The target is a winged helix-turn-helix domain-containing protein from Thomasclavelia.

Target sequence: MTCNEIKINLSKIEFKLLKILLENPTRVFTKDILFEMVWDHEDSGDDNTLNVHISKIRSKLKQANPNQEYIETVWGIGYKIKG

Starting binder: QNQKKQKLVKKVIKIAISAGISPTYNIIIRILASAAAEEEEDDDDEEKLEEIPKIIKKLAKLQ

Structure prediction before any mutation:
Amino acid sequence: MTCNEIKINLSKIEFKLLKILLENPTRVFTKDILFEMVWDHEDSGDDNTLNVHISKIRSKLKQANPNQEYIETVWGIGYKIKG
Amino acid sequence: QNQKKQKLVKKVIKIAISAGISPTYNIIIRILASAAAEEEEDDDDEEKLEEIPKIIKKLAKLQ
Repeated sequence: MTCNEIKINLSKIEFKLLKILLENPTRVFTKDILFEMVWDHEDSGDDNTLNVHISKIRSKLKQANPNQEYIETVWGIGYKIKG
Repeated sequence: QNQKKQKLVKKVIKIAISAGISPTYNIIIRILASAAAEEEEDDDDEEKLEEIPKIIKKLAKLQ
């Protein structure tokens, strides 16, 4: 069955990131804050790790709706949900 | 079993629509609900689906 119910598989990290962004849709989340919220202060990732996860979320959102951008990059700062 | 999970996902989406959430967020909420339902095969199925209504209430408050 391939109807309009979206079949998108999110990793645990992708789920957490998207949830965080959605919970405060007007807030720009810095990369440091996103790392803290997702990885529980375990300094285990770098800036590229977060960028890769956001890119994967963007690809999956584009699958669901190619005409809408959902995540905005605030260059040098972080990410927010596009309103 | 997947149909039961899909019914839970549709319930979450109905809550979002009833709360007057922007159409932009409805798709994101649907994706989160579908992902939570997929992870639910690991036996902690309804905990993640319970988080999503809380997010919906928070979003409705911000509007």

Every structure and effect described here is a model's prediction, and none has been checked by experiment.

## Mutant 1: positions 24 and 36

Q: In the binder's second helix, Thr24 rests on the target's Tyr70, and Ala36 on its Phe15. What do p.Thr24Lys and p.Ala36Val do?

A: Predicted affinity is essentially unchanged, so the starting design remains the incumbent, the best so far. Lys24 hydrogen-bonds with the target's Tyr70, Lys82 and Gly83, and Val36 keeps the Phe15 contact. The new bonds may only repay the cost of shedding water.

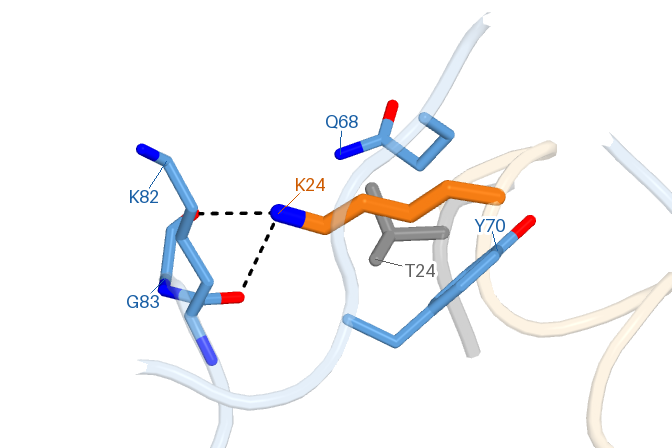
The site of p.Thr24Lys, with the old side chain gray, the new one orange, and target residues Gln68, Tyr70, Lys82 and Gly83 blue. Each close-up shows one of several predicted models, with close polar atoms joined by dashes; a bond that most other predictions lack is treated as absent in the text.

## Mutant 2: positions 55 and 58

Q: In the binder's third helix, Ile55 lies against the target's Lys19, Leu22 and Glu23, and Lys58 against Glu23. How do p.Ile55Phe and p.Lys58Tyr fare?

A: The mutant is far less likely to bind, by the model, which cannot place it reliably. The rings may crowd the target's helix, and a positive charge near Glu23 is gone, but either substitution could be responsible.

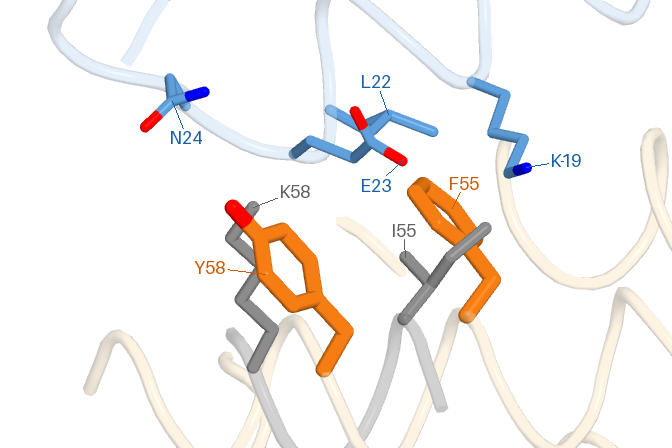
Substitutions p.Ile55Phe and p.Lys58Tyr beside target residues Lys19, Leu22, Glu23 and Asn24.

## Mutant 3: positions 6 and 38

Q: The binder's Gln6, in the first helix, has no lasting target contact, and its Glu38, in the second, grazes the target's Asn9. What follows from p.Gln6Trp and p.Glu38Leu?

A: The pair is predicted to impair binding severely, and no dependable complex emerges. The sparse original contacts do not explain why.

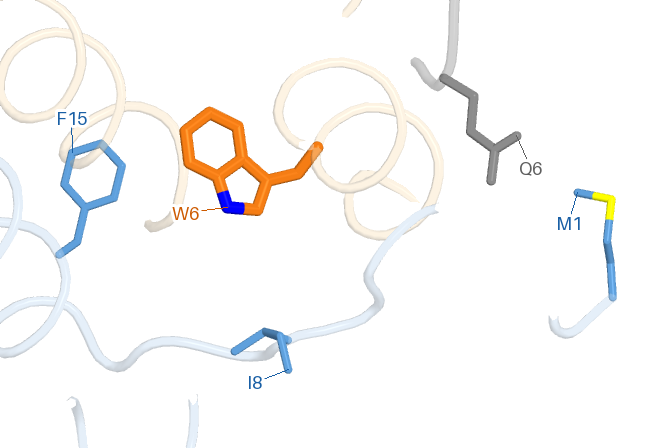
Substitution p.Gln6Trp, laid onto the incumbent's pose, with target residues Met1, Ile8 and Phe15.

## Mutant 4: position 28

Q: Ile28, in the binder's second helix, meets the target's Leu18, Leu22 and Tyr70. Does p.Ile28Leu matter?

A: Predicted affinity increases sharply, and this mutant becomes the incumbent. Leu28 keeps the target's Leu22 and Tyr70, leaves Leu18, and reaches Leu61 and Ile81. The binder's Ile29 also settles against Leu22, though some other contacts lapse. Leucine is the same size as isoleucine but branches farther from the backbone, which probably fits this hydrophobic pocket better and also suits a helix.

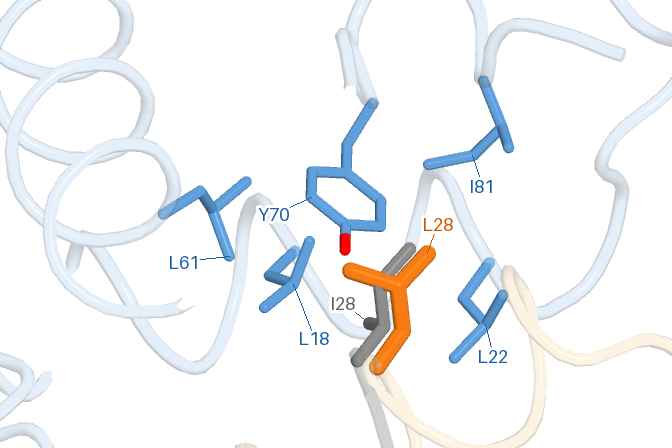
Substitution p.Ile28Leu among target residues Leu18, Leu22, Leu61, Tyr70 and Ile81.

## Mutant 5: positions 32 and 58

Q: The binder's Leu32, a turn beyond Leu28, sits on the target's Phe15, Leu18 and Lys19, while its Lys58 now only brushes Glu23 and Asn24. What about p.Leu32Phe with p.Lys58Gln?

A: This mutant comes out behind in the prediction. Phe32 adds the target's Leu22 to leucine's partners, and Gln58 touches Pro25, but the binder's Tyr25, Ile29 and Ile31 each lose a partner. The ring may nudge the helix out of place, although the lost lysine could also matter.

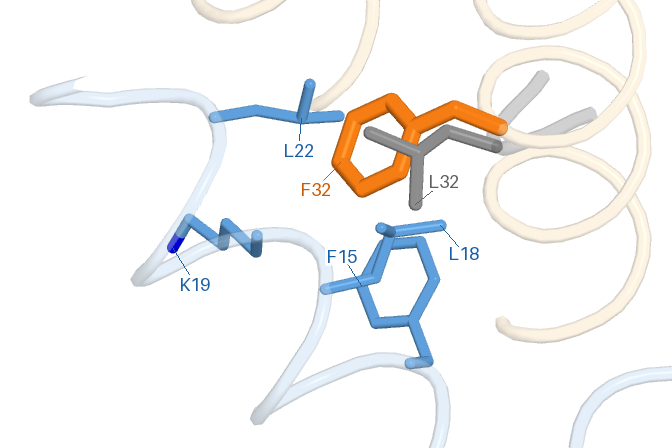
Substitution p.Leu32Phe with target residues Phe15, Leu18, Lys19 and Leu22.

## Mutant 6: positions 27 and 31

Q: On the same helix, the binder's Ile27 touches the target's Tyr70, and its Ile31 touches Ile6, Ile8 and Leu61. How do p.Ile27Phe and p.Ile31Trp compare?

A: Predicted affinity decreases. Phe27 extends to the target's Leu61 and Ala64, while Trp31 gives up Ile6 and spreads over Ile8, Leu10, Leu18, Lys60 and Leu61. Wider contact need not mean better fit, and one or both rings may be too bulky here.

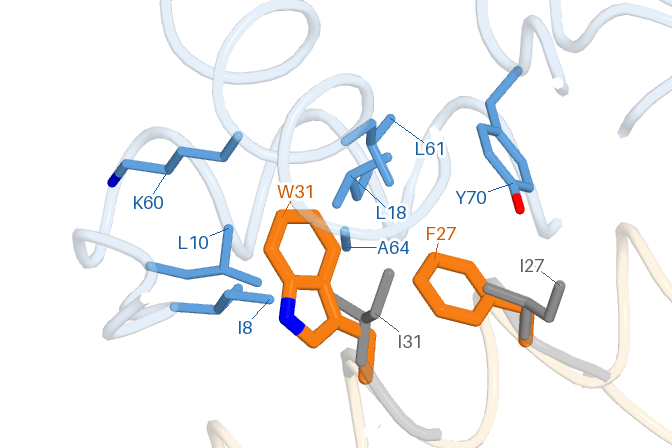
Substitutions p.Ile31Trp and p.Ile27Phe amid target residues Ile8, Leu10, Leu18, Lys60, Leu61, Ala64 and Tyr70.

## Mutant 7: position 32

Q: What happens when p.Leu32Asp replaces the binder leucine covering the target's Phe15, Leu18 and Lys19?

A: Binding becomes much less likely, by the model, and the binder finds no settled position. Despite the nearby lysine, this patch is largely oily. Aspartate probably loses leucine's packing and pays heavily for burying a charge.

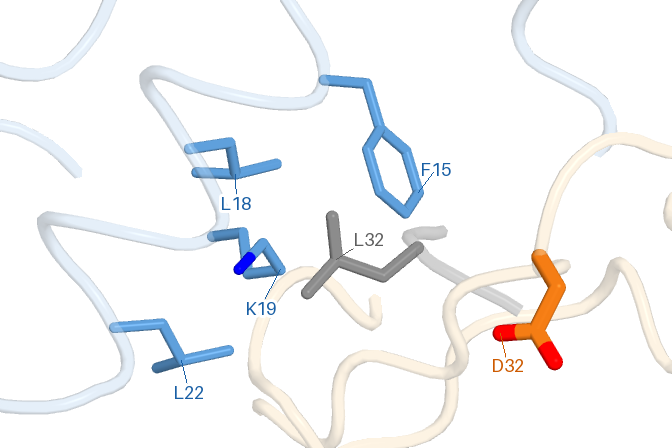
Substitution p.Leu32Asp, laid onto the incumbent's pose, with target residues Phe15, Leu18, Lys19 and Leu22.

## Mutant 8: position 42

Q: Asp42, in a binder loop, forms a salt bridge with the target's Lys12. What does p.Asp42Phe do?

A: The prediction hardly moves, and the incumbent stays. Phe42 leans on the target's Lys12 and Phe15, apparently trading a charge pair for nonpolar contact of similar worth.

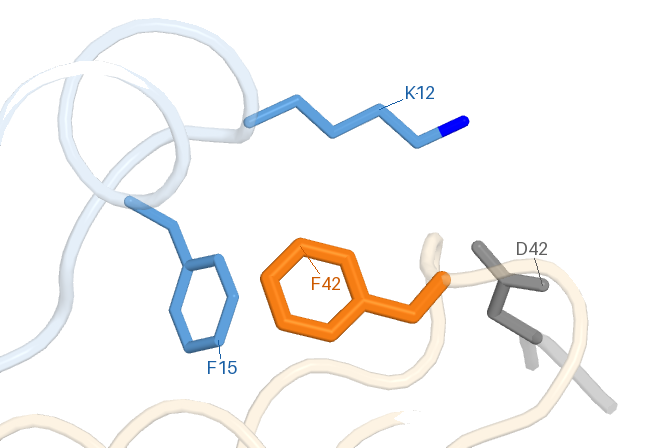
Substitution p.Asp42Phe next to target residues Lys12 and Phe15.

## Mutant 9: position 35

Q: Ala35, in the binder's second helix, nestles against the target's Leu10 and Phe15. What is the effect of p.Ala35Val?

A: It is predicted to impair binding greatly. Val35 retains only Phe15, and the binder's neighboring Ala36 loses its hold on that ring. The helix seems to approach so closely here that a branched side chain props it away.

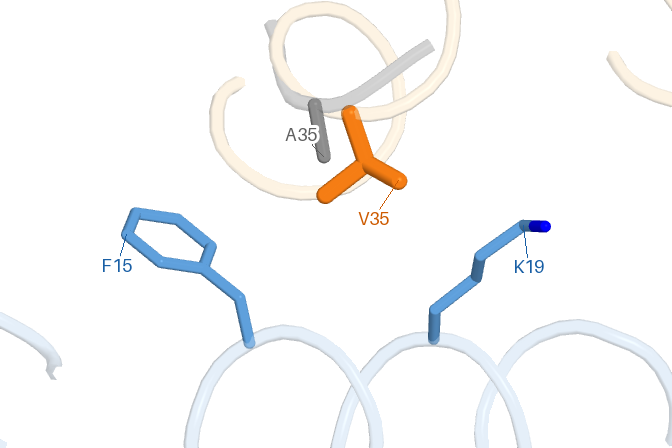
Substitution p.Ala35Val, with the old binder laid onto the new pose, near target residues Phe15 and Lys19.

## Mutant 10: positions 28 and 32

Q: The binder's Leu28 contacts the target's Leu22, Leu61, Tyr70 and Ile81, and its Leu32 contacts Phe15, Leu18 and Lys19. How do p.Leu28Trp and p.Leu32Tyr perform?

A: They come out far behind in the prediction, with no trustworthy docking arrangement. Large rings probably overfill spaces that fit leucine, though their separate effects are unknown.

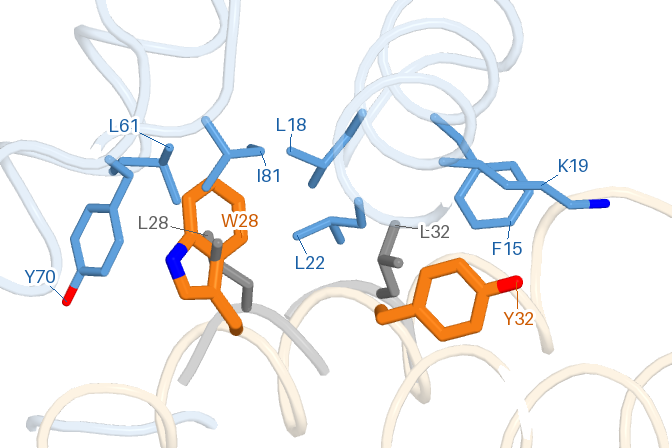
Substitutions p.Leu28Trp and p.Leu32Tyr with target residues Phe15, Leu18, Lys19, Leu22, Leu61, Tyr70 and Ile81.

## Mutant 11: position 38

Q: The binder's Glu38 skims the target's Lys7 and Asn9. What comes of p.Glu38Tyr?

A: Predicted affinity holds about level, and the substitution is not kept. Tyr38 rests on the target's Asn9. This spot at the rim presumably has room for a ring but little to offer it.

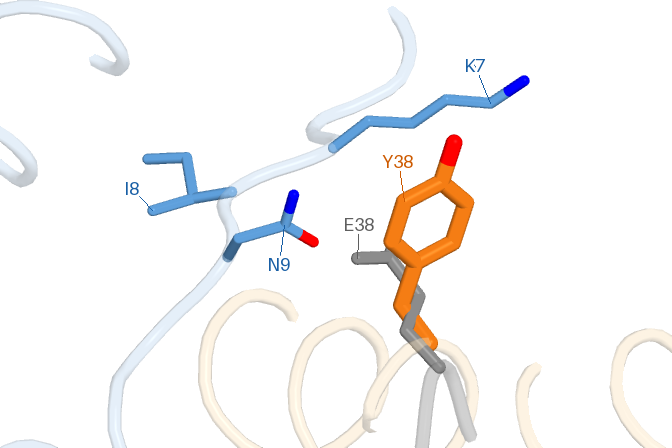
Substitution p.Glu38Tyr alongside target residues Lys7, Ile8 and Asn9.

## Mutant 12: position 32

Q: With the binder's Leu32 still on the target's Phe15, Leu18 and Lys19, what does p.Leu32Val do?

A: Predicted affinity decreases steeply, and the model cannot settle on a complex. Valine is hydrophobic too, but shorter and branched next to the backbone. The site therefore seems to need leucine's reach and shape as well as its oiliness.

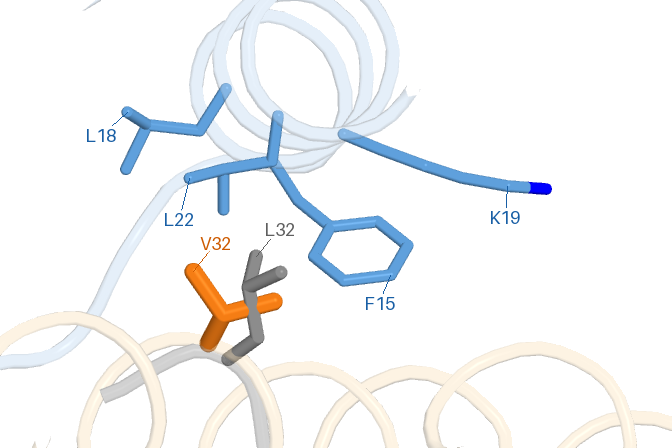
Substitution p.Leu32Val facing target residues Phe15, Leu18, Lys19 and Leu22.

## Mutant 13: positions 19 and 34

Q: The binder's Ala19, in the first helix, has no regular target partner, while its Ser34, in the second, hydrogen-bonds to the backbone of the target's Ile6. What about p.Ala19Leu and p.Ser34Thr?

A: The mutant is less likely to bind, by the model. Neither new residue holds a contact with the target. Threonine's extra methyl may spoil the hydrogen bond's geometry, though Leu19 could be acting through the binder's own fold.

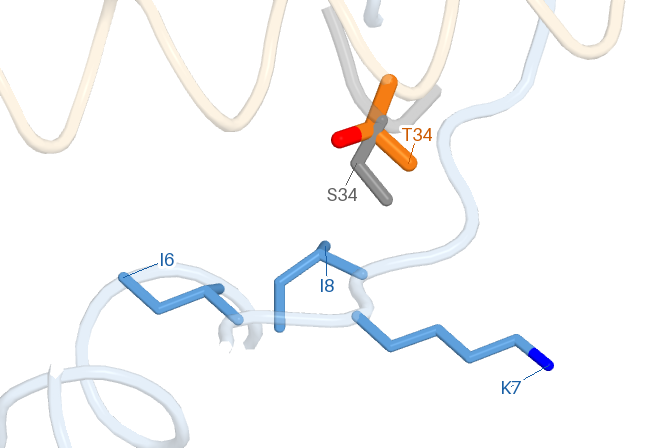
Substitution p.Ser34Thr by target residues Ile6, Lys7 and Ile8.

## Mutant 14: positions 27 and 39

Q: The binder's Ile27 lies on the target's Tyr70, and its loop residue Glu39 makes glancing contact with Leu10 and Lys12. How do p.Ile27Phe and p.Glu39Ser fare?

A: Together they are predicted to improve binding, and both join Leu28 in the new incumbent. Phe27 spans the target's Ala64, Asn65 and Tyr70, while Ser39 has no steady partner. The ring's broader coverage is a plausible cause, but the serine may contribute. Since mutant 6 also carries Phe27, suspicion there shifts toward Trp31.

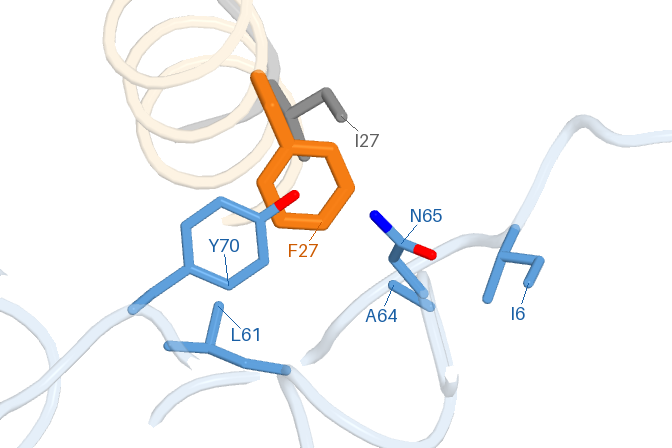
Substitution p.Ile27Phe with target residues Ile6, Leu61, Ala64, Asn65 and Tyr70.

## Mutant 15: positions 31 and 36

Q: The binder's Ile31 now touches the target's Ile8 and Leu61, and its Ala36 touches Phe15. What results from p.Ile31Val and p.Ala36Val?

A: The mutant comes out ahead in the prediction, and both valines are carried forward. Val31 adds the target's Leu18, and Val36 stays on Phe15. Nearby, the binder's Ala35 forms a backbone-to-backbone hydrogen bond with the target's Ile8, while Ser34 and Glu38 gain contact with Ile6 and Lys7, respectively.

A smaller residue at 31 may let the helix sit closer to this target loop, which would also fit the result with tryptophan. Val36 brings no evident gain in mutant 1, but neither valine is tested alone.

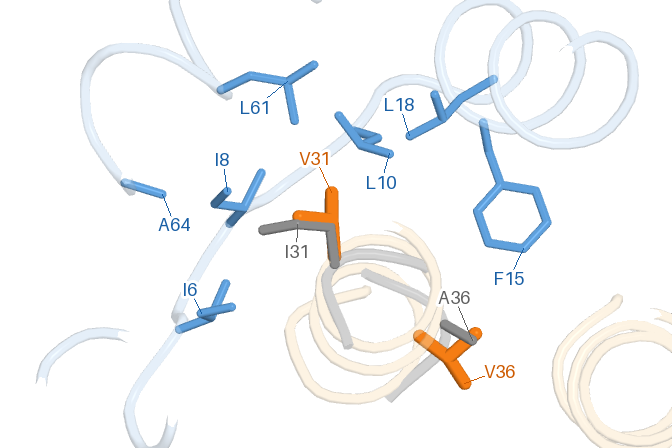
Substitutions p.Ile31Val and p.Ala36Val with target residues Ile6, Ile8, Leu10, Phe15, Leu18, Leu61 and Ala64.

## Mutant 16: positions 24 and 57

Q: The binder's Thr24 hydrogen-bonds to the target's Gln68 and rests on Tyr70, while Lys57, in its third helix, has no consistent contact. What do p.Thr24Ile and p.Lys57Tyr change?

A: Predicted affinity stays much the same, so neither is adopted. Ile24 lies against Gln68 and Tyr70 without the hydrogen bond, and Tyr57 does not engage the target. As in mutant 1, position 24 appears tolerant.

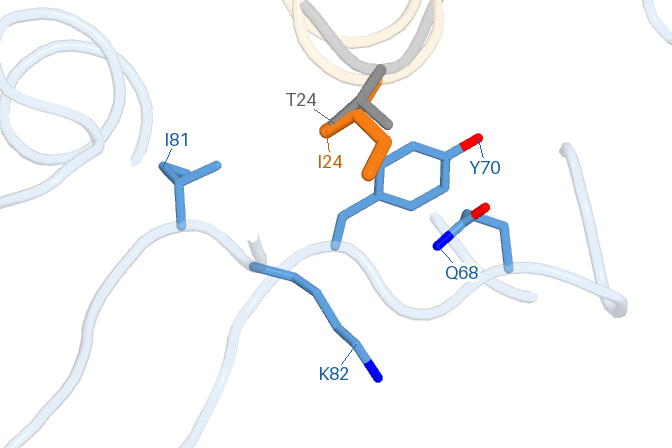
Substitution p.Thr24Ile near target residues Gln68, Tyr70, Ile81 and Lys82.

## Mutant 17: positions 30 and 59

Q: Arg30, in the binder's second helix, hydrogen-bonds to the backbone of the target's Cys3 and lies along Ile6. Leu59, in the third, meets the target's Leu22 and Pro25. What follows from p.Arg30Asp and p.Leu59Tyr?

A: The model rates binding as far less likely and offers no convincing placement. Aspartate lacks arginine's length and cannot donate that hydrogen bond, while tyrosine may crowd leucine's spot. Either could account for the drop.

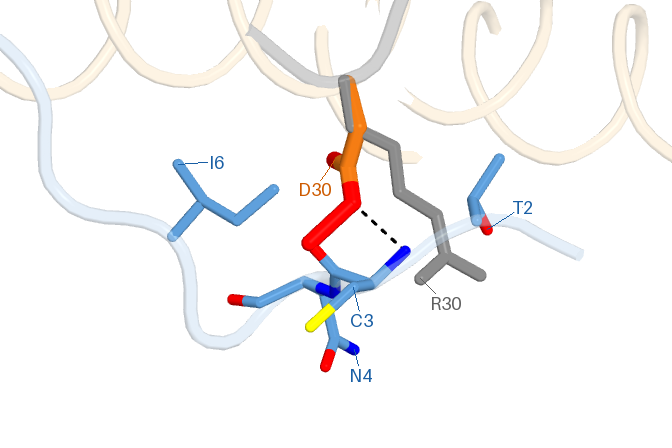
Substitution p.Arg30Asp with target residues Thr2, Cys3, Asn4 and Ile6.

## Mutant 18: positions 32 and 38

Q: The binder's Leu32 covers the target's Phe15, Leu18 and Lys19, and its Glu38 now lies along Lys7, Ile8 and Asn9. How do p.Leu32Gly and p.Glu38Ala turn out?

A: Predicted affinity decreases drastically, leaving the complex unresolved. Glycine removes the side chain and tends to loosen helices, so it is the likelier cause given the other results at 32. Shortening Glu38 may add to the loss.

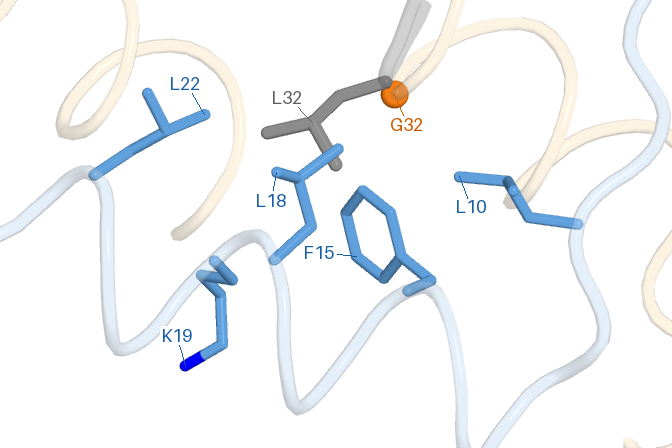
Substitution p.Leu32Gly opposite target residues Leu10, Phe15, Leu18, Lys19 and Leu22.

## The resulting design

Mutant 15 is the best overall, carrying p.Ile27Phe, p.Ile28Leu, p.Ile31Val, p.Ala36Val and p.Glu39Ser. It comes out far ahead of the start in the prediction, with a confidently modelled interface.

Final binder: QNQKKQKLVKKVIKIAISAGISPTYNFLIRVLASAVAESEEDDDDEEKLEEIPKIIKKLAKLQ

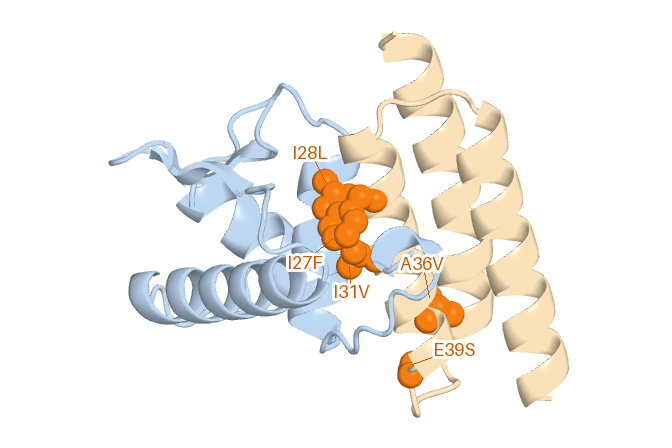
The final complex, with the target pale blue, the binder pale orange, and side chains that differ from the start as orange spheres.

## What this target wants

The predictions favor a helix whose closely fitted nonpolar side chains cover the target's Phe15, Leu18, Leu22, Leu61 and Tyr70. The clearest preferences in the binder are leucine at 28, leucine at 32 and a small alanine at 35, each supported by a single substitution. Phe27 and Val31 also belong to the favored design, though their evidence comes from pairs.

Along the target's N-terminal stretch, the model favors keeping the binder's Arg30 and Ser34, which hydrogen-bond to the target backbone. On the third helix, it favors retaining Ile55 and Leu59 against the target's Leu22, with Lys58 beside Glu23. These positions, too, are changed only in pairs. The binder's Glu51 forms a salt bridge with the target's Lys19 but is never varied.

Binder positions 24, 38 and 42 accept some quite different side chains with little predicted effect. What the predictions disfavor is charge or a shorter side chain at 32, extra bulk at 35, and probably large rings at 28, 31 and 32. On this surface, they reward fit more than size.